Interviewer: The target is the lamin tail domain-containing protein from Halovenus salina.

Target sequence: MELQRSQSTKSTGMSKRQVHDLLLGDSDNLIFTIPNKPQLTGSANFAIENQDIGELKSGQYTQTFTDGGGSVTFNSSQSGSTRVIASSGTSQDTLNVTVFPEPAPTNVTANITELDLDEEYVKFNYTGKPVSTEGWKLHDEGQNYDFTFPRQILTSSDTVVITTNKTAESAVPDTDYRFNWSTDAYIWNNGGDIATLLDADGTFIDDLEK

Starting minibinder: MKRDRLEIMPLNIDGEKVVATVEIEGGKIYLQSIRDENGNVYDFKKQSFDYEDYEDDLDKLIKKISDIYREYVYGR

Structure prediction before any mutation:
């Protein structure tokens, strides 16, 4: 059994498995198929691990089909991530769905709790409503080095560590998310430095001096 | 050493900027997804490796992910 979105928000026409981001308030059609059985008659059942994030259209948690598959509609309700689980008999598939906030939140609250100059990492705690990290910046004192965050959803109580290629694996603190600053440079000056975190608009979030 | 977390890894594969998301869970590494520079996300949720084979060698992990991406996206 295969479960996938019918179309990306970008509509790229790429390979058979795509995981796509939604903006809050959007709906999307999820297509399920039984591979190599285009005329199979059967039933499919659906579940959503975190129903606060979204729900299927009324009556679509159980689907009968006659053409080896069908579709269901996912309606976003809150920002966050969840899995949609489709099953038919012993066959199962899952789809990760992430709902990003719209509009993006302002006045982000995150606290840098660790800057380790020797092990080359920064740790922060996030608090507040769901947020996208896309375009956030981490820089050193004097802005000699900038890390631009790729897109990831954060929710309240999430912890984040930013490492470099110099960070020993055994030195990485416990965290929910690790971003690797894919650099072989030493970023943090062992004689002292300041880690500064900015949102995507360049607005100050927090700093920590060591 | 076994730490359950998501790793978000900006990578350059043959000049293409991508972001790999890797799950570490229960002594296994799962390549969850790769997002390309156009925003397409490729789901690899069944690709797992033993954590012990890669735990101290980030370059080996990056090479493995890069090889999987080339095979899956560019067709070998």
């Amino acid at each position: 059994m295969e479960l996938q979105r019918s179309q990306s928000t970008k509509s790229t026409g790429m390979s058979k498995r795509q995981v796509h981001d939604l903006l809050l308030g959007d709906s999307d059609n999820l297509i399920f198929t039984i591979p190599n059985k285009p005329q199979l008659t059967g039933s499919a059942n659906f579940a959503i691990e975190n129903q606060d994030i979204g729900e299927l259209k009324s009556g679509q948690y159980t689907q009968t089909f006659t053409d080896g598959g069908g579709s269901v509609t996912f309606n976003s309700s809150q920002s966050g991530s969840t899995r949609v689980i489709a099953s038919s008999g012993t066959s199962q598939d899952t789809l990760n769905v992430t709902v990003f906030p719209e509009p993006a939140p302002t006045n982000v609250t995150a606290n840098i709790t660790e800057l380790d100059l020797d092990e080359e990492y920064v740790k922060f705690n996030y608090t507040g409503k769901p947020v996208s990290t896309e375009g956030w910046k981490l820089h050193d004192e004097g802005q000699n080095y900038d890390f631009t965050f790729p897109r990831q959803i954060l929710t309240s109580s999430d912890t984040v560590v930013i490492t470099t290629n110099k960070t020993a694996e055994s030195a990485v603190p416990d965290t929910d998310y690790r971003f690797n600053w894919s650099t072989d440079a030493y970023i943090w000056n062992n004689g002292g430095d300041i880690a500064t975190l900015l949102d995507a608009d360049g607005t100050f979030i927090d700093d920590l001096e060591k | 050493m076994k730490r359950d977390r998501l790793e978000i890894m900006p990578l350059n594969i043959d000049g293409e900027k991508v972001v790999a998301t890797v799950e570490i869970e229960g002594g296994k590494i799962y390549l969850q997804s790769i997002r390309d520079e156009n925003g397409n996300v490729y789901d690899f949720k069944k690709q797992s490796f033993d954590y012990e084979d890669y735990e101290d060698d980030l370059d080996k992990l990056i090479k493995k992910i890069s090889d999987i991406y080339r095979e899956y996206v560019y067709g070998r």

The structures and binding effects are all computed, not measured, and may be mistaken.

What happens with I8->L and R35->K in the binder?

Designer: A large predicted loss, with no reliable pose. In the baseline, I8 pairs its backbone with the target's R178 and N180 and nestles against P150, Q152, Y177 and F179, while R35 forms a salt bridge with target D21. Both changes keep the chemistry, so shape may matter, though either could be responsible.

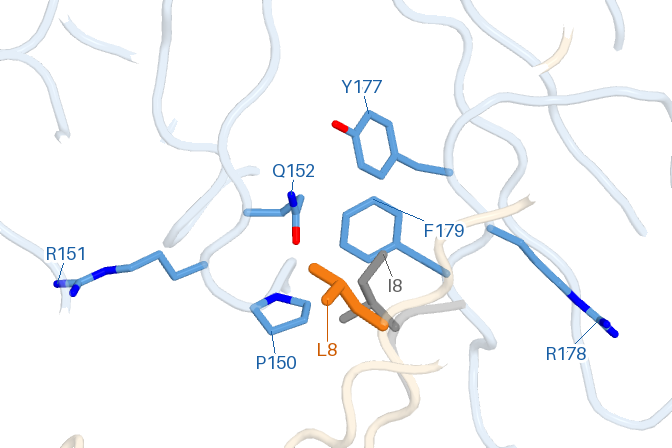
I8->L overlaid on the baseline pose near target P150, Y177 and F179, with the old side chain gray, the new one orange and target residues blue. In every panel, a dashed line is a polar contact in that particular model; the text goes by what most predictions agree on, which may be fewer bonds.

Interviewer: What about K46->D with Y51->F?

Designer: That is predicted to strengthen binding and becomes the baseline. Position 46 has no lasting target contact either way. Without its hydroxyl, loop residue 51 rests against target E169 instead of hydrogen bonding to it. The pose also moves, so the cause is unclear.

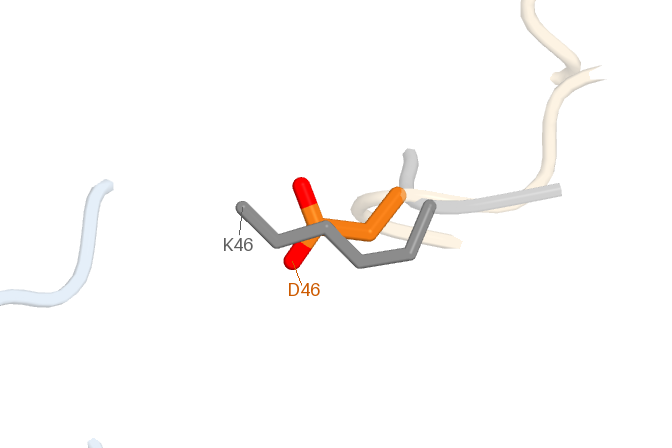
K46->D, with no target residue near enough to draw.

Interviewer: And K45->T?

Designer: It is predicted to weaken binding greatly. This loop lysine makes a salt bridge with target D93 and a hydrogen bond to T94's backbone, whereas short, neutral threonine only grazes T94 and N96. The binder shifts and I8 loses its backbone bond to target N180, so the damage may spread beyond the loop.

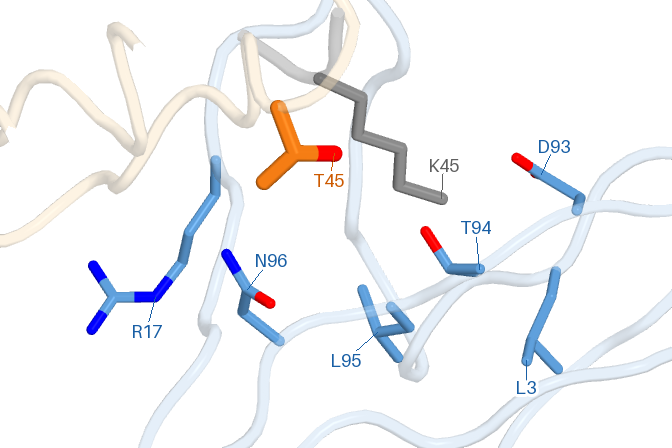
K45->T beside target D93, T94 and N96.

Interviewer: How do P10->N and Y72->N fare?

Designer: They give a much poorer predicted binder, with no dependable pose. P10, in the first strand, sits against target P150 and bonds through its backbone to S182. Helix residue Y72 has no regular target contact but could support the fold.

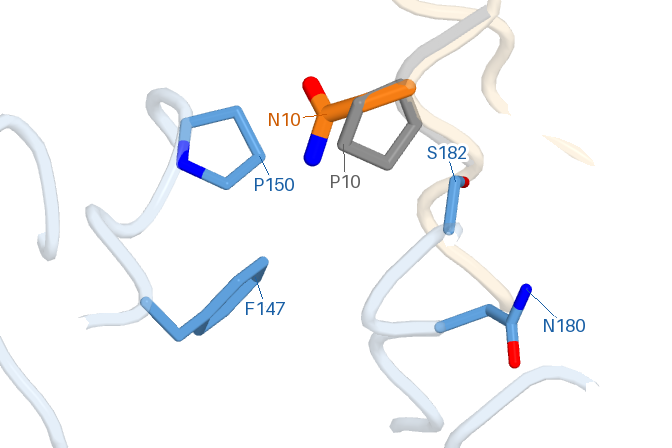
P10->N overlaid on the baseline pose near target F147, P150 and S182.

Interviewer: What do E55->D and L58->K do?

Designer: They are predicted to be neutral, so the baseline stays. Residue 55 loses a faint contact with target E169. Helix residue 58 leaves target N165 and lies near the similarly charged R178. Contacts gained in the shifted pose, including binder E23 with target S15, may compensate.

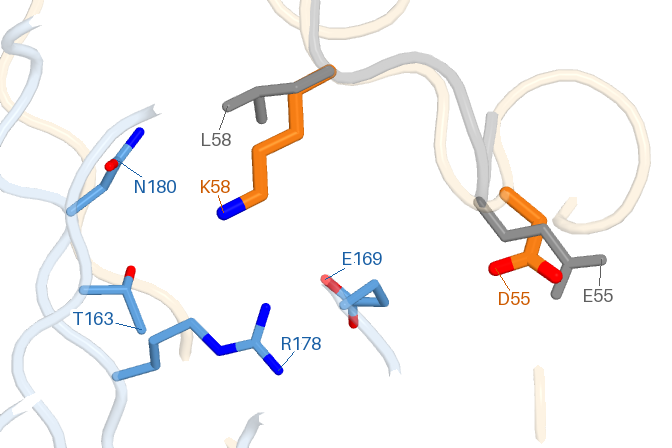
L58->K and E55->D near target E169 and R178, with the old binder overlaid on the new pose.

Interviewer: And P10->Y alone?

Designer: A large predicted loss, without a trustworthy pose, and here position 10 alone is responsible. I infer that proline's compact ring and constrained backbone suit the spot beside target P150 better than either asparagine or bulky tyrosine.

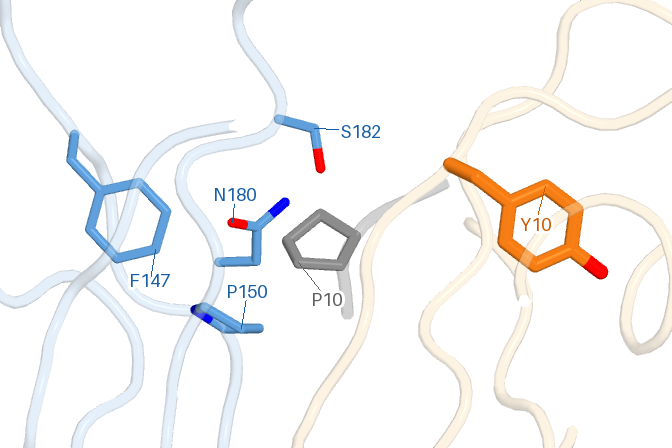
P10->Y overlaid on the baseline pose near target F147, P150 and S182.

Interviewer: What about L6->R with K45->D?

Designer: This is a better predicted binder and the new baseline. R6 keeps leucine's backbone bonds to target D176 and R178 and its packing on Y177, and adds a hydrogen bond to Q152. As the pose adjusts, binder R3 gains a salt bridge with target E169. D45 holds no steady contact, so the bridge to D93 seems dispensable here, though I cannot separate the two changes.

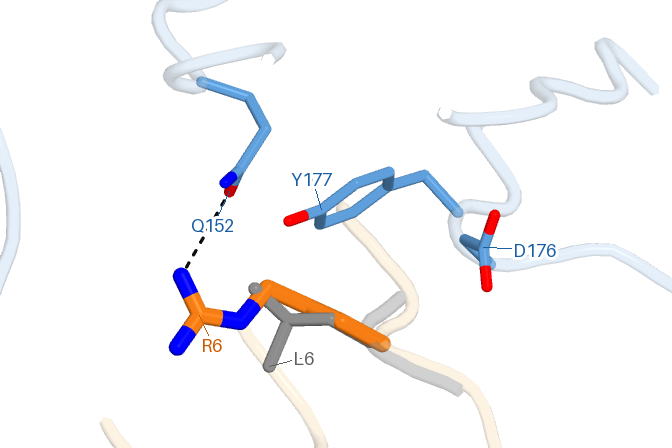
L6->R beside target Q152, D176 and Y177.

Interviewer: How about R3->K and F51->Y?

Designer: Predicted binding is about the same, and neither is kept. Residue 3 trades its salt bridge with target E169 and its bonds to the E169 and V172 backbones for packing on D174. Residue 51 also leaves E169. These contacts appear replaceable.

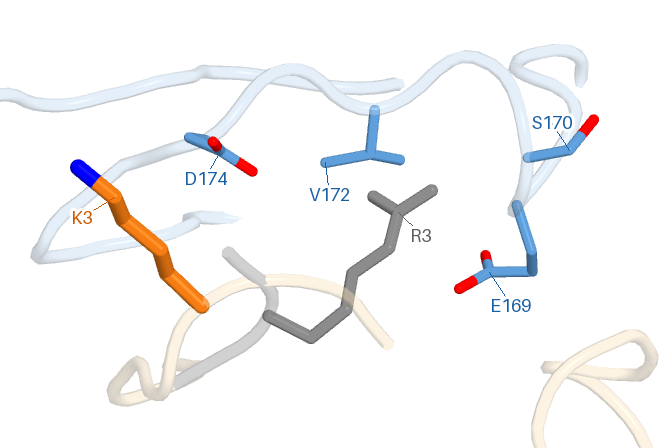
R3->K near target E169, V172 and D174.

Interviewer: And K2->T with R35->T?

Designer: They are predicted to be strongly deleterious. K2 only brushes target D174 and D176, while R35, in the third strand, lies against target R151 despite their like charges. Neither threonine keeps a contact, and the pose moves. Arginine's reach may matter, but its effect is not isolated.

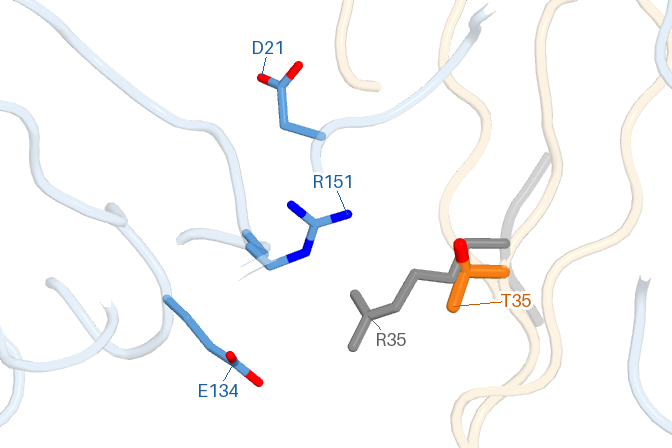
R35->T near target D21, E134 and R151.

Interviewer: What comes of K2->G and V41->E?

Designer: A neutral prediction, leaving the baseline in place. G2 still skims target D174. In the fourth strand, residue 41 gives up hydrophobic packing on target V19 for glancing contacts with K16 and R17. Neither original side chain looks essential.

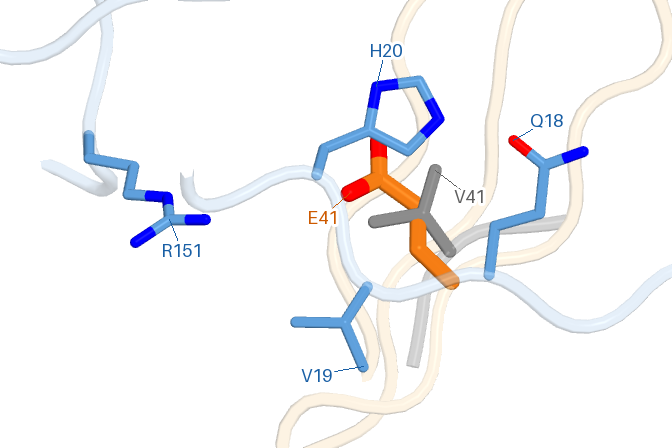
V41->E near target Q18, V19 and H20.

Interviewer: And K2->L with Q32->E?

Designer: A large predicted loss, with no convincing pose. K2's contacts are marginal and Q32, in the third strand, has no stable target partner in this baseline, so the contacts do not explain it.

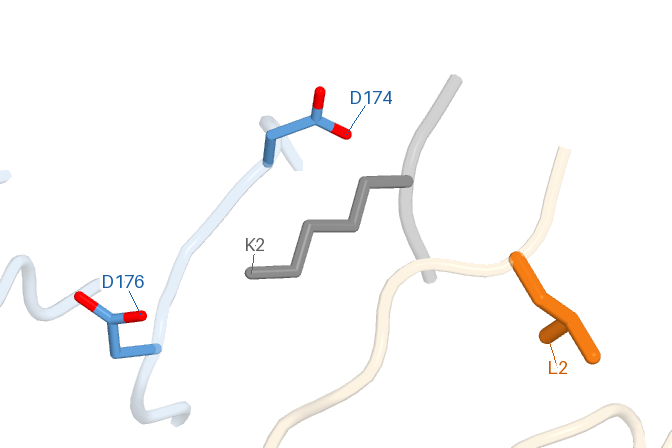
K2->L overlaid on the baseline pose near target D174 and D176.

Interviewer: What about K2->P and R5->F?

Designer: That is predicted to weaken binding. P2 has no persistent contact. F5 packs on target D176 and R178 but cannot replace arginine's salt bridge with E169, and binder R3 loses E169 too as the pose shifts. Leaving that acid without these positive partners may be the cost.

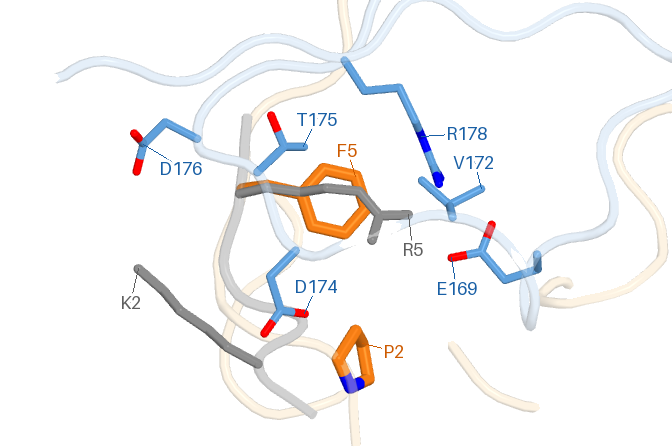
R5->F and K2->P near target E169, D176 and R178.

Interviewer: How do M1->H and R6->S do?

Designer: They make a far poorer predicted binder whose placement is uncertain. M1 hardly meets target D174, so I suspect position 6, where serine is probably too short to cover target Y177 or reach Q152.

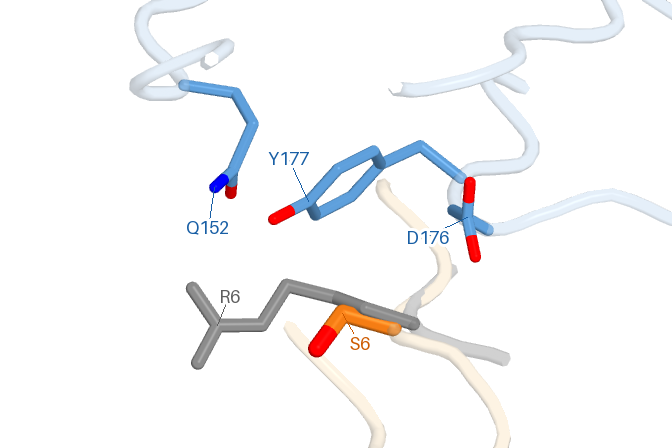
R6->S overlaid on the baseline pose near target Q152, D176 and Y177.

Interviewer: And D43->Q?

Designer: A predicted gain, carried forward as the baseline. This fourth-strand residue exchanges a salt bridge with target R17 for packing on L95, where a longer, uncharged side chain plausibly fits better. The binder resettles: its E25 pairs with target K16, Y30 rests on R17, and R35 pairs with D28. The benefit may come from that whole rearrangement.

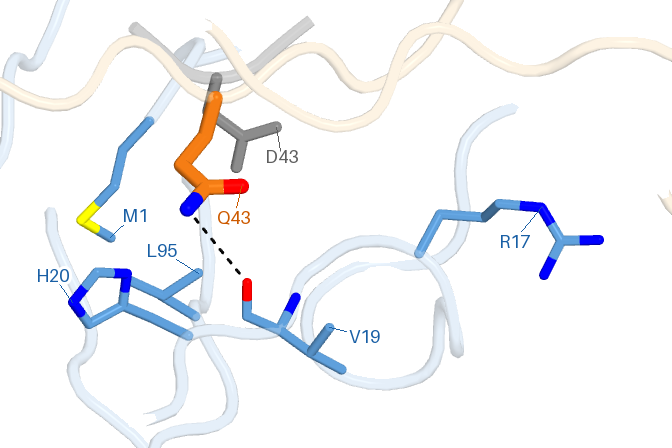
D43->Q near target R17 and L95, with the old binder overlaid on the new pose.

Interviewer: What happens with R5->D and R6->I?

Designer: They are predicted to weaken binding sharply, and no clear pose emerges. Aspartate would put a negative charge where R5 pairs with target E169, and isoleucine cannot make R6's hydrogen bond to Q152. Either could contribute.

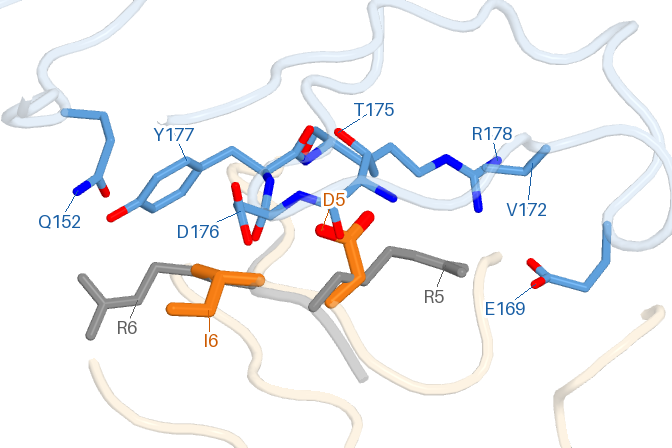
R6->I and R5->D overlaid on the baseline pose near target Q152, E169 and Y177.

Interviewer: And R6->L alone?

Designer: It is predicted to be highly deleterious. Leucine keeps the backbone pairing and the packing on target Y177, and touches R17, but loses the bond to Q152. In the altered pose, binder R3 loses its bridge to target E169 and I8 its bond to N180. Arginine's long, polar side chain seems to help position the whole strand.

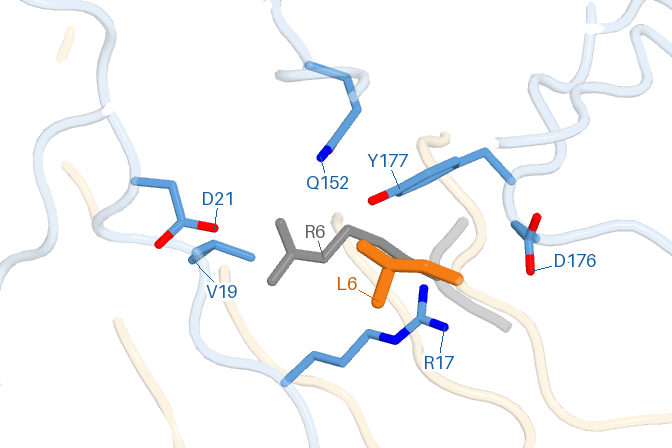
R6->L near target R17, Q152 and Y177.

Interviewer: What about G39->S with E55->H?

Designer: They are predicted to be neutral and are not kept. S39, in the fourth strand, gains a backbone hydrogen bond with target N29, and H55 packs on E169, where the old residues made only faint contacts. Extra contacts need not improve the prediction.

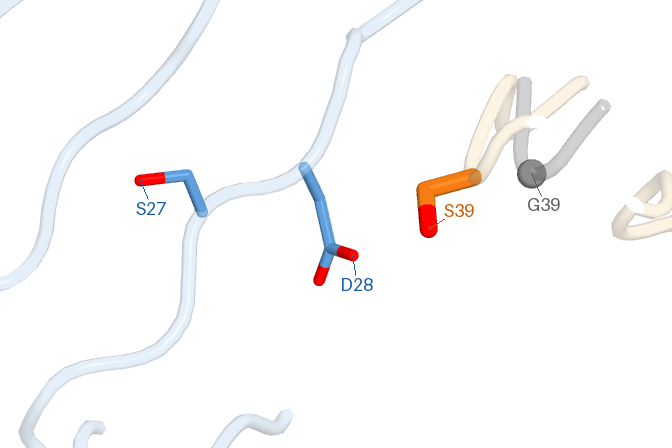
G39->S near target S27 and D28.

Interviewer: Which design is best overall?

Designer: The one carrying L6->R, D43->Q, K45->D, K46->D and Y51->F. It is a much better predicted binder than the start, with a confidently modelled interface.

Its sequence: MKRDRREIMPLNIDGEKVVATVEIEGGKIYLQSIRDENGNVYQFDDQSFDFEDYEDDLDKLIKKISDIYREYVYGR

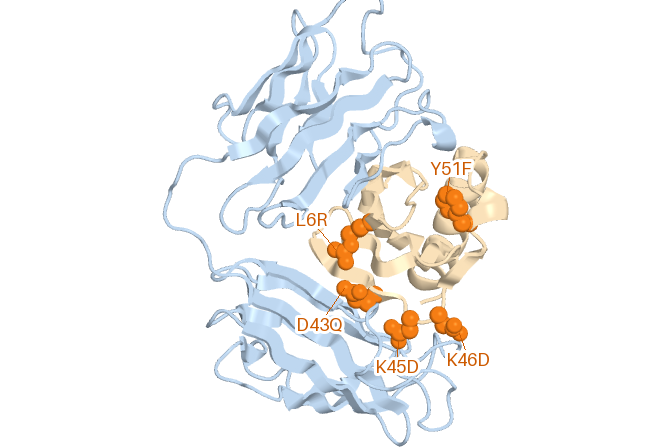
The final complex, with the target pale blue, the binder pale orange and side chains that differ from the start as orange spheres.

Interviewer: So what does this target want?

Designer: The predictions favor a binder strand that pairs its backbone with target D176, R178 and N180. Along it, they favor a positive side chain at 5 for target E169, arginine at 6 for Q152 and Y177, hydrophobic isoleucine at 8 against P150, Y177 and F179, and proline at 10 beside P150. Single changes support R6 and P10, while the evidence for R5 and I8 comes from paired changes.

On the other strands, they favor neutral glutamine at 43 against target L95. The resulting pose has binder E23 and E25 facing the target's basic K16 and R17 patch, R35 pairing with D28, and V41's backbone bonding with N29 and I31.

They argue against shortening residue 6, replacing P10 or removing the positive charge at 5, and suggest caution at 8, 35 and 45. Above all, they favor judging a change by the whole pose, since a lost salt bridge can accompany either a predicted gain or a large predicted loss.